Our target was a MerR family transcriptional regulator from Actinomycetes, or possibly one domain of it. The site was a largely helical surface, with a hydrophobic patch bordered by charged side chains, and the binder was a nanobody. All structures and outcomes were computational predictions, with nothing measured experimentally.

The target sequence: MRTSELAALAGVTIRTLRHYHQIGLIEEPGRSPNDYREYDVRHLARLLRIIRLTELGVPLAELPEVLDDPDAAADLLDRLDEEAAAGIRRLTSRRAVIAVLRQHGAMQDLPGCSGASSRPVPAPPMIPAPPMAGPGG

The starting nanobody: QVQLQESGGGLVQAGGSLRLSCAASGSTDSIAVMGWYRQAPGKEREFVAAITSGGRSSYADSVKGRFTISRDNAKNTVYLQMNSLKPEDTAVYYCAVVQETPSLRLYWGQGTQVTVSS

The predicted pose of the binder on its target:
């Protein structure tokens, strides 16, 4: 397949593909009888792997080591998974804090609201900001 | 190892249609790319179409608008619907499959003959 066909199939620009050639991430393809570059499905699969890893935050400088070494690739994937798990924990804690603040803030914003409350609904956004009109509506 | 089983080739009149199939079996996890190449007598094997597991596809200019590639990821099967066939489409059509393991593995089918008569 030609350069443009490969780029389209991988969802990248021709400029990006040329850059990956220049830095050696993709091997030089064979040549047709007319001296055009002829990529095959192996080049496509390698390009897709490069794209996936860069989307996960892997620097281009690390890619040569992991693309051709299964043990290095496994170690990288383990590291990426650990980083993602830590991120999930951090965001989960953040959501819990937000939930506490919403409940306590809503109760404190209402006058005389120890145990019973109503709050004037601002023209809220068309969504229920959670401290919304109490049941009495 | 992945084994490929091609089917659907044959003789057809110009303007007709054929549908090629290629089923992958064996150790078929992580099949990233499935596609088709063809080789006419006295010519080099050339790209026809390929499709990724995410559904992106690409076609050689000579078949755009006439051929459609699709895949069934659950069956690890790729299809090539060939419409408006021309005598110049006559070739042996080869299934190609790339499996993404820690190393990339490429598999080829044995080929199926497509003959388009005028």
């Amino acid at each position: 397949m030609r350069t443009s066909e490969l780029a389209a199939l991988a969802g990248v620009t021709i400029r990006t593909l040329r850059h990956y050639h220049q830095i050696g991430l993709i091997e030089e393809p064979g040549r047709s009888p007319n001296d055009y570059r002829e990529y095959d499905v192996r080049h496509l699969a390698r390009l897709l792997r490069i794209i996936r890893l860069t989307e996960l935050g892997v620097p281009l400088a690390e890619l040569p080591e992991v693309l051709d070494d299964p043990d290095a690739a496994a170690d990288l994937l383990d590291r990426l998974d650990e980083e993602a798990a830590a991120g999930i924990r951090r965001l989960t804690s953040r959501r819990a804090v937000i939930a506490v603040l919403r409940q306590h803030g809503a109760m404190q914003d209402l006058p005389g609201c120890s145990g019973a409350s109503s709050r004037p609904v601002p023209a809220p956004p068309m969504i229920p900001a959670p401290p919304m009109a109490g049941p009495g509506g | 190892q992945v084994q490929l089983q091609e089917s659907g080739g044959g003789l057809v009149q110009a303007g007709g249609s054929l549908r090629l199939s290629c089923a992958a079996s064996g150790s078929t996890d992580s099949i990233a790319v499935m596609g088709w190449y063809r080789q006419a007598p006295g010519k080099e094997r050339e790209f026809v179409a390929a499709i990724t597991s995410g559904g992106r596809s690409s076609y050689a200019d000579s078949v755009k608008g006439r051929f459609t590639i699709s895949r069934d990821n659950a069956k690890n099967t790729v299809y090539l619907q060939m419409n408006s066939l021309k005598p110049e489409d006559t070739a042996v059509y080869y299934c190609a499959v790339v499996q993404e393991t820690p190393s990339l593995r490429l598999y080829w089918g044995q080929g199926t003959q497509v003959t388009v008569s005028s």

Numbering ran sequentially along each chain, not by an antibody scheme. At the outset, the binder's CDR1 touched target V41, L44 and A45, its CDR2 lay near target E5 and L9, and its CDR3 reached target R42, R46, R49 and R52. Each variant was built on the running best and compared with it.

We began in CDR3 with T101L and P102Y. Both original residues made backbone hydrogen bonds to target R49, and P102 also rested on target P70. The pair had essentially no predicted effect on binding, and neither was kept. Y102 retained the backbone bond and reached target A74 and L77, while L101 found no steady partner, so gains and losses may have cancelled.

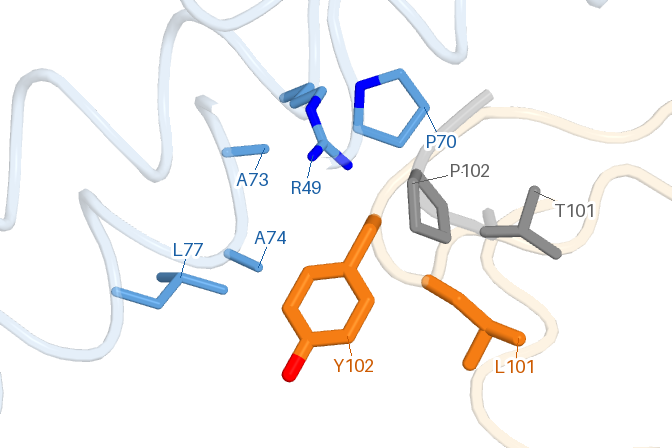
T101L and P102Y near target R49, P70, A74 and L77, with old side chains gray, new ones orange and target residues blue. Dashes in these pictures mark polar contacts in a single prediction; a bond that most other predictions lack is treated as absent in the text.

In CDR2 came R56Y and S58H. R56 had hydrogen-bonded to the backbone of target L9, S58 to that of target E5, and both lay against L9. Following these mutations, the complex showed severely impaired predicted binding, and both were dropped. No reliable pose emerged, so it is only a guess that two rings crowded this edge.

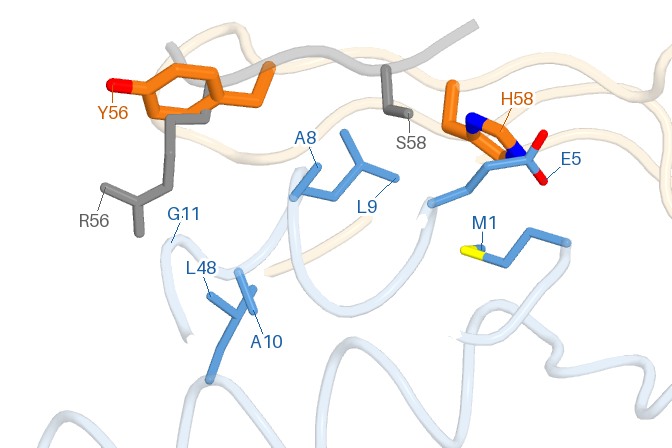
R56Y and S58H with target E5, A8, L9 and G11.

Next were S58G and T101L, replacing the residues bonded to target E5 and R49. What they did to predicted binding was strengthen it, and this became the running best. G58 only grazed target L9, L101 had no steady contact, and binder F47 lost touch with E5. Those contacts did not explain the gain. Glycine may have let the loop settle more comfortably, but it was never tested alone.

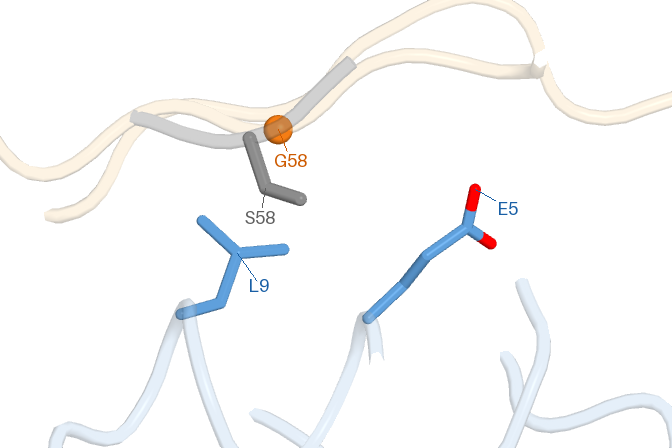
S58G with target E5 and L9.

Then came V33W and Y59W. V33, in CDR1, sat against target V41, L44 and A45, while Y59, in CDR2, only brushed target E5. Predicted binding went down sharply, and the pair was discarded. The complex could not be modelled with confidence. Tryptophan was plausibly too large for the valine's place, though either mutation could have been responsible.

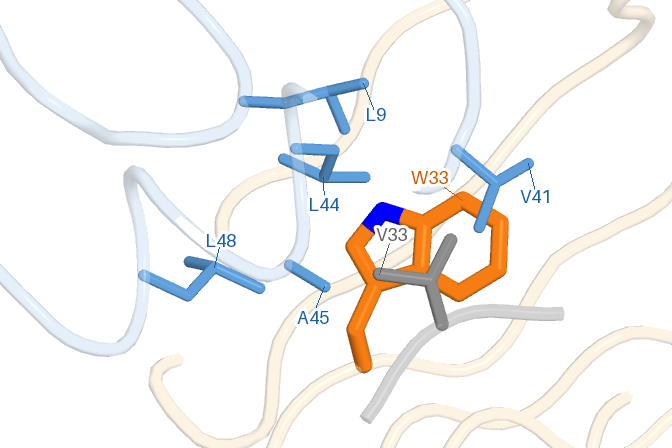
V33W with target L9, V41, L44, A45 and L48.

Another variant combined P102Y and L106E in CDR3. By now P102 scarcely reached target P70, and L106 leaned on target R42. The predicted effect was favorable, and both entered the running best. Y102 spread over target P70, A73, A74 and L77 and made a backbone hydrogen bond to R49, while E106 formed a salt bridge with R42. In the framework, Y37 gained a hydrogen bond to target D40, which F47 now touched too. A ring on a nonpolar surface and an acid beside an arginine both made chemical sense, although P102Y had brought no net gain in its earlier pairing.

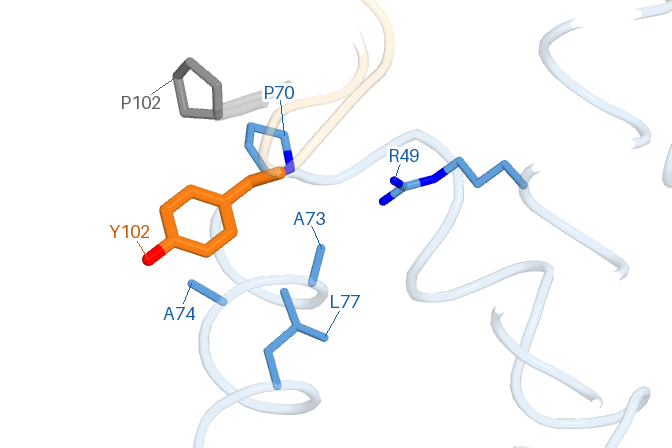
P102Y with target R49, P70, A73, A74 and L77, the old binder laid onto the new pose.

We moved on to A50I and E106Q. A50, in CDR2, touched target V41, and E106 held the bridge to target R42. With these, the modelled complex bound far more weakly, so neither stayed. I50 reached target L9 and L44 as well, but Q106 touched R42 without a salt bridge, and binder Y37 lost its hydrogen bonds to D40 and the V41 backbone. The missing charge, the added bulk or both may have been to blame.

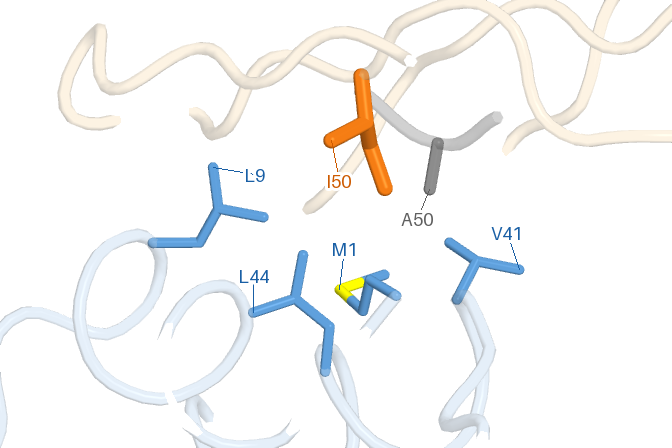
A50I with target M1, L9, V41 and L44.

V33E and V98A changed two valines, the first lying on target V41, L44 and A45, the second, in CDR3, on A45. They weakened predicted binding and were set aside. E33 lay against target L44, A45 and L48, A98 made only glancing contacts, and binder Y37 traded its bond to D40 for one to the target's Y39 backbone. Putting a charge among nonpolar residues while trimming a neighbor probably spoiled the fit.

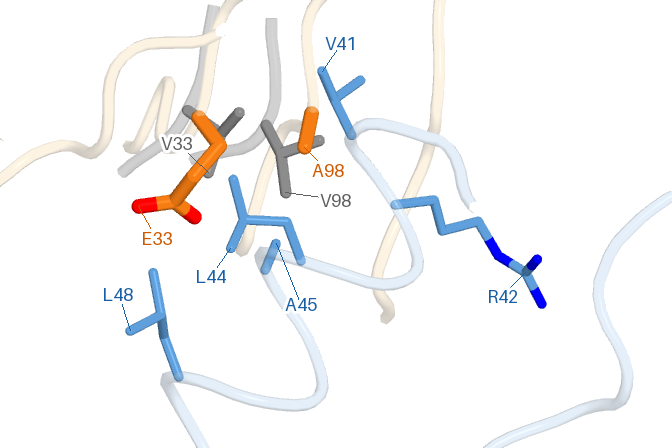
V33E and V98A with target V41, R42, L44, A45 and L48.

L101Y and Y102L swapped adjacent side chains. Both positions now made backbone bonds to target R49, and Y102 covered target P70, A73, A74 and L77. Predicted binding stayed put, as did the running best. Both backbone bonds survived, and L102 kept everything but L77. Leucine seemed able to do most of the tyrosine's job, while position 101 still contributed only its backbone.

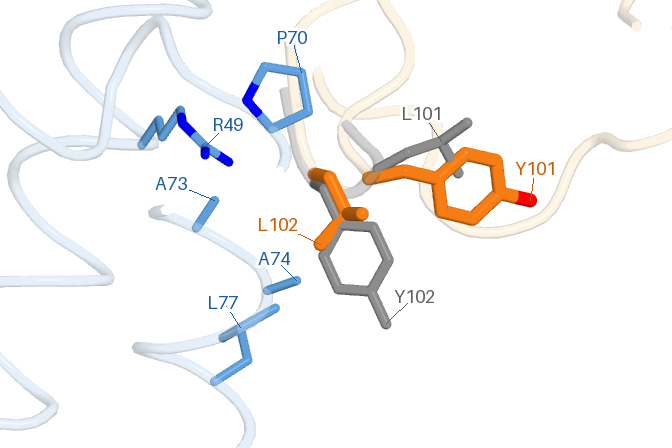
L101Y and Y102L with target R49, P70, A73, A74 and L77.

Y102P, on its own, restored the original residue where tyrosine had covered that same four-residue surface. The prediction was strongly unfavorable, and tyrosine stayed. P102 kept the backbone bond to target R49 but none of the packing, and binder Y37 and F47 lost their hydrogen bond and packing, respectively, with target D40. This single mutation showed that position 102 mattered in this background, probably because it took a larger side chain to reach across.

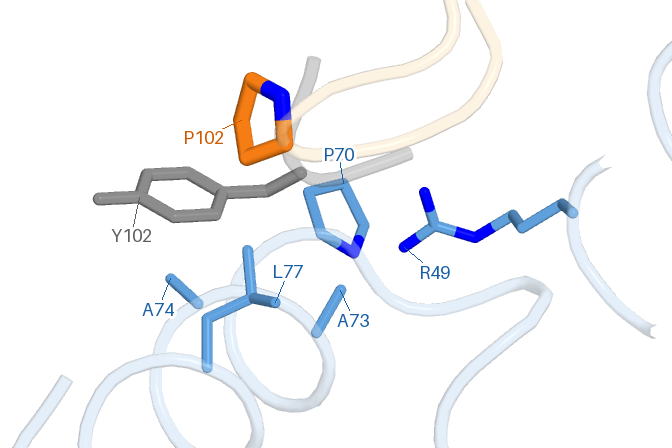
Y102P with target R49, P70, A73, A74 and L77.

Then we had V33I and G58Q. V33 nestled against target V41, L44 and A45, and G58 just skimmed target E5 and L9. Following this pair, predicted binding was greatly impaired, and it was not adopted. There was no trustworthy pose to inspect. Both mutations added volume, so space may have been tight at either position.

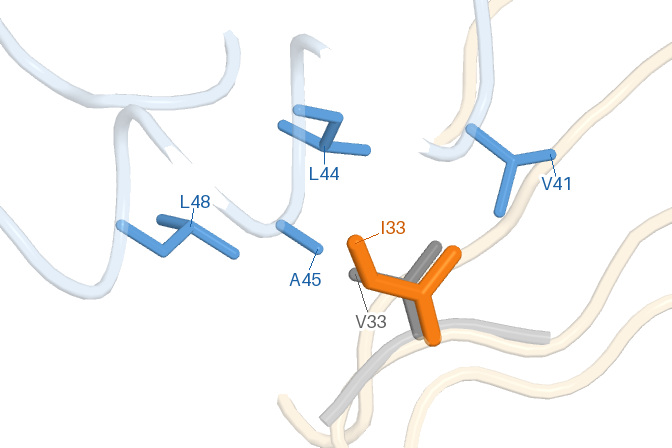
V33I with target V41, L44, A45 and L48, the variant laid onto the earlier design's pose.

G35R and L104F followed. G35, in CDR1, had minimal contact with target V41, while L104, in CDR3, lay across target A45, R46 and R49. What these did to predicted binding was weaken it drastically, and both were left behind. Again the pose was uncertain. Arginine might not have fitted in the glycine's space, or the ring might have sat poorly against the helix.

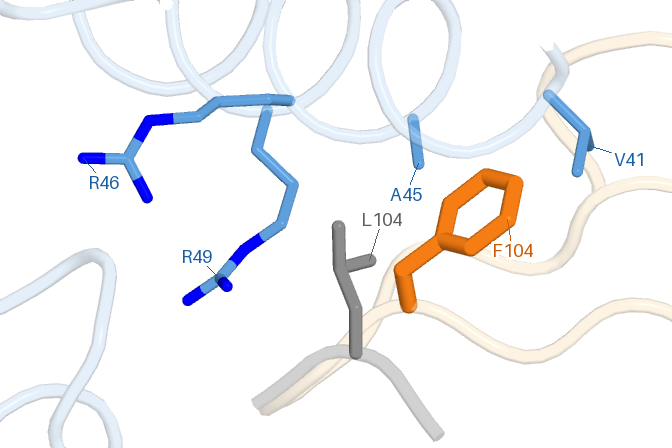
L104F with target V41, A45, R46 and R49.

Back in CDR2 were R56L and G58V. R56 hydrogen-bonded to the backbone of target A8 and L9, and G58 hardly touched E5 and L9. Predicted binding fell steeply, so the running best stood. L56 could not make those bonds and drew away. V58 pressed on E5 and L9, but binder V33 lost V41 and A45, and Y37 lost its bond to D40. Filling the space at 58 may have levered the binder off the central patch.

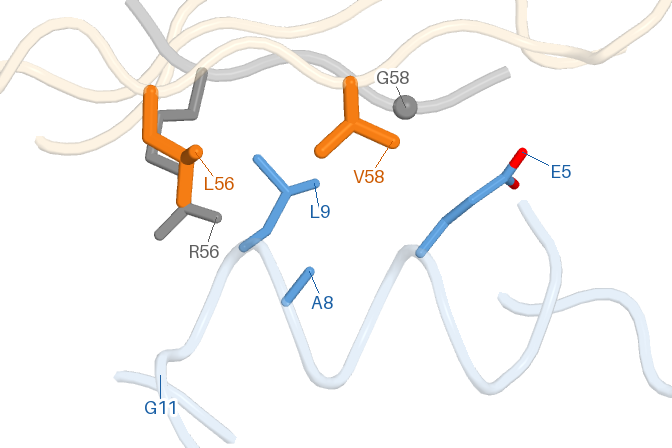
R56L and G58V with target E5, A8, L9 and G11.

V33Y and V98L enlarged the two valines that shared target A45, with V33 also touching V41 and L44. This was highly unfavorable for predicted binding, and neither carried forward. Y33 shifted to target L9 and L44, L98 took over V41, L44 and A45, and binder Y37 lost its bonds to D40 and the V41 backbone. The larger side chains apparently made their contacts at the framework's expense.

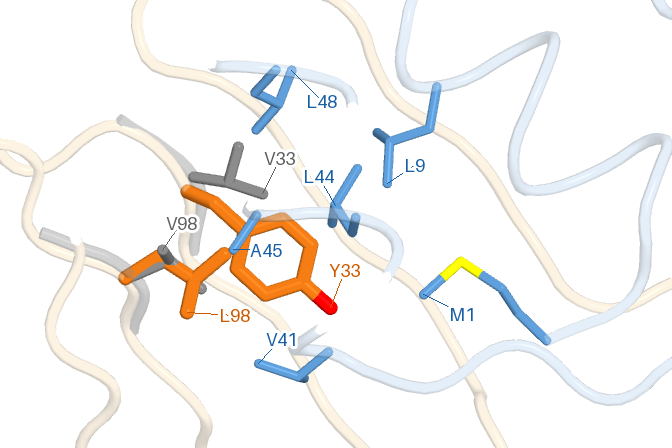
V33Y and V98L with target L9, V41, L44, A45 and L48, the old binder laid onto the new pose.

R56L was also paired with E100L. R56 had its bonds to the target's A8 and L9 backbone, and E100, in CDR3, formed salt bridges with target R49 and R52. The resulting complex showed impaired predicted binding and was passed over. L56 merely rested on L9. L100 lay against L48, R49 and R52, with a backbone bond to R52, but both bridges were gone. Greasy contact seemed a poor exchange for these polar interactions, though the two losses could not be separated.

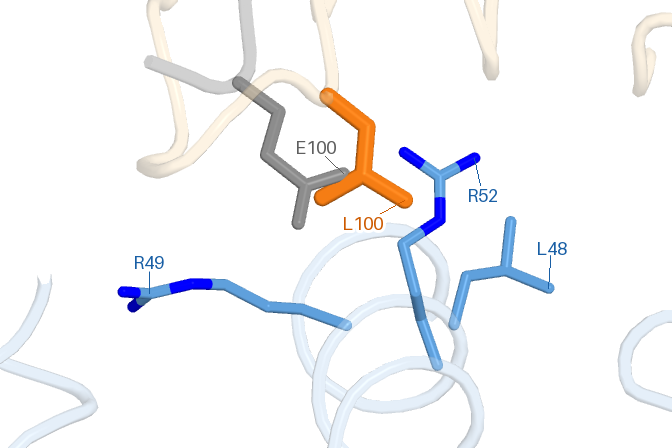
E100L with target L48, R49 and R52.

A32D changed a CDR1 alanine that had no steady contact with the target. It strengthened predicted binding and joined the running best. D32 formed a salt bridge with target R52, though binder L101 lost its backbone bond to R49. Since the mutation came alone, the gain belonged to it, most likely through giving R52 a second acidic partner beside binder E100.

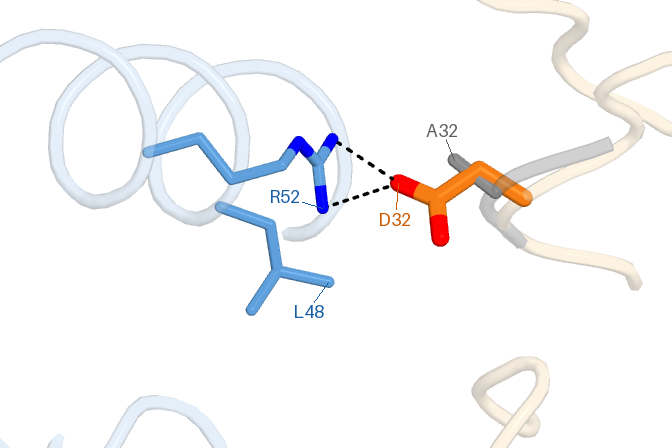
A32D with target L48 and R52.

That variant was the best overall. It carried A32D, S58G, T101L, P102Y and L106E, had a confidently modelled interface, and was predicted to bind far better than the start.

The final sequence: QVQLQESGGGLVQAGGSLRLSCAASGSTDSIDVMGWYRQAPGKEREFVAAITSGGRSGYADSVKGRFTISRDNAKNTVYLQMNSLKPEDTAVYYCAVVQELYSLREYWGQGTQVTVSS

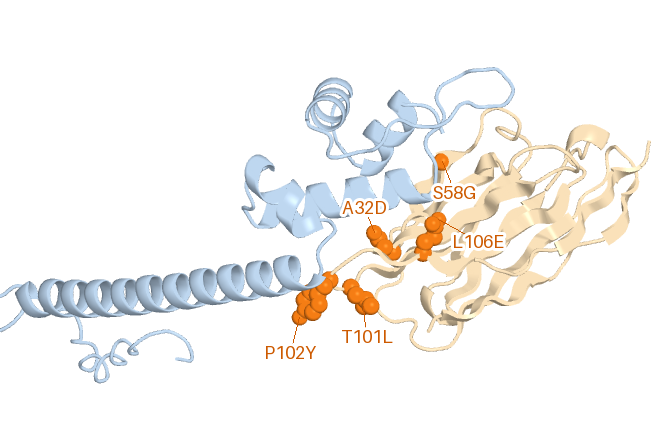
The whole final complex, with the target pale blue, the binder pale orange and side chains that differ from the start as orange spheres.

So what did this target want? The predictions favored acids facing its arginines: binder D32 and E100 at R52 and R49, and, less certainly, E106 at R42, where the final model showed contact without a salt bridge. They favored compact nonpolar residues over target V41, L44 and A45, namely V33, A50 and V98, with L104 alongside. Position 102 called for tyrosine, or perhaps leucine, to cover the surface around target P70 and A74, while the side chain at 101 seemed to matter little.

The predictions also favored keeping R56 for the target backbone near A8, glycine at 58, and framework Y37 and F47 seated on target D40 and V41. What they discouraged, always on the evidence of paired mutations, was extra bulk at 33, 35, 50 or 58, a charge at 33, and removing the polar groups at 56, 100 or 106.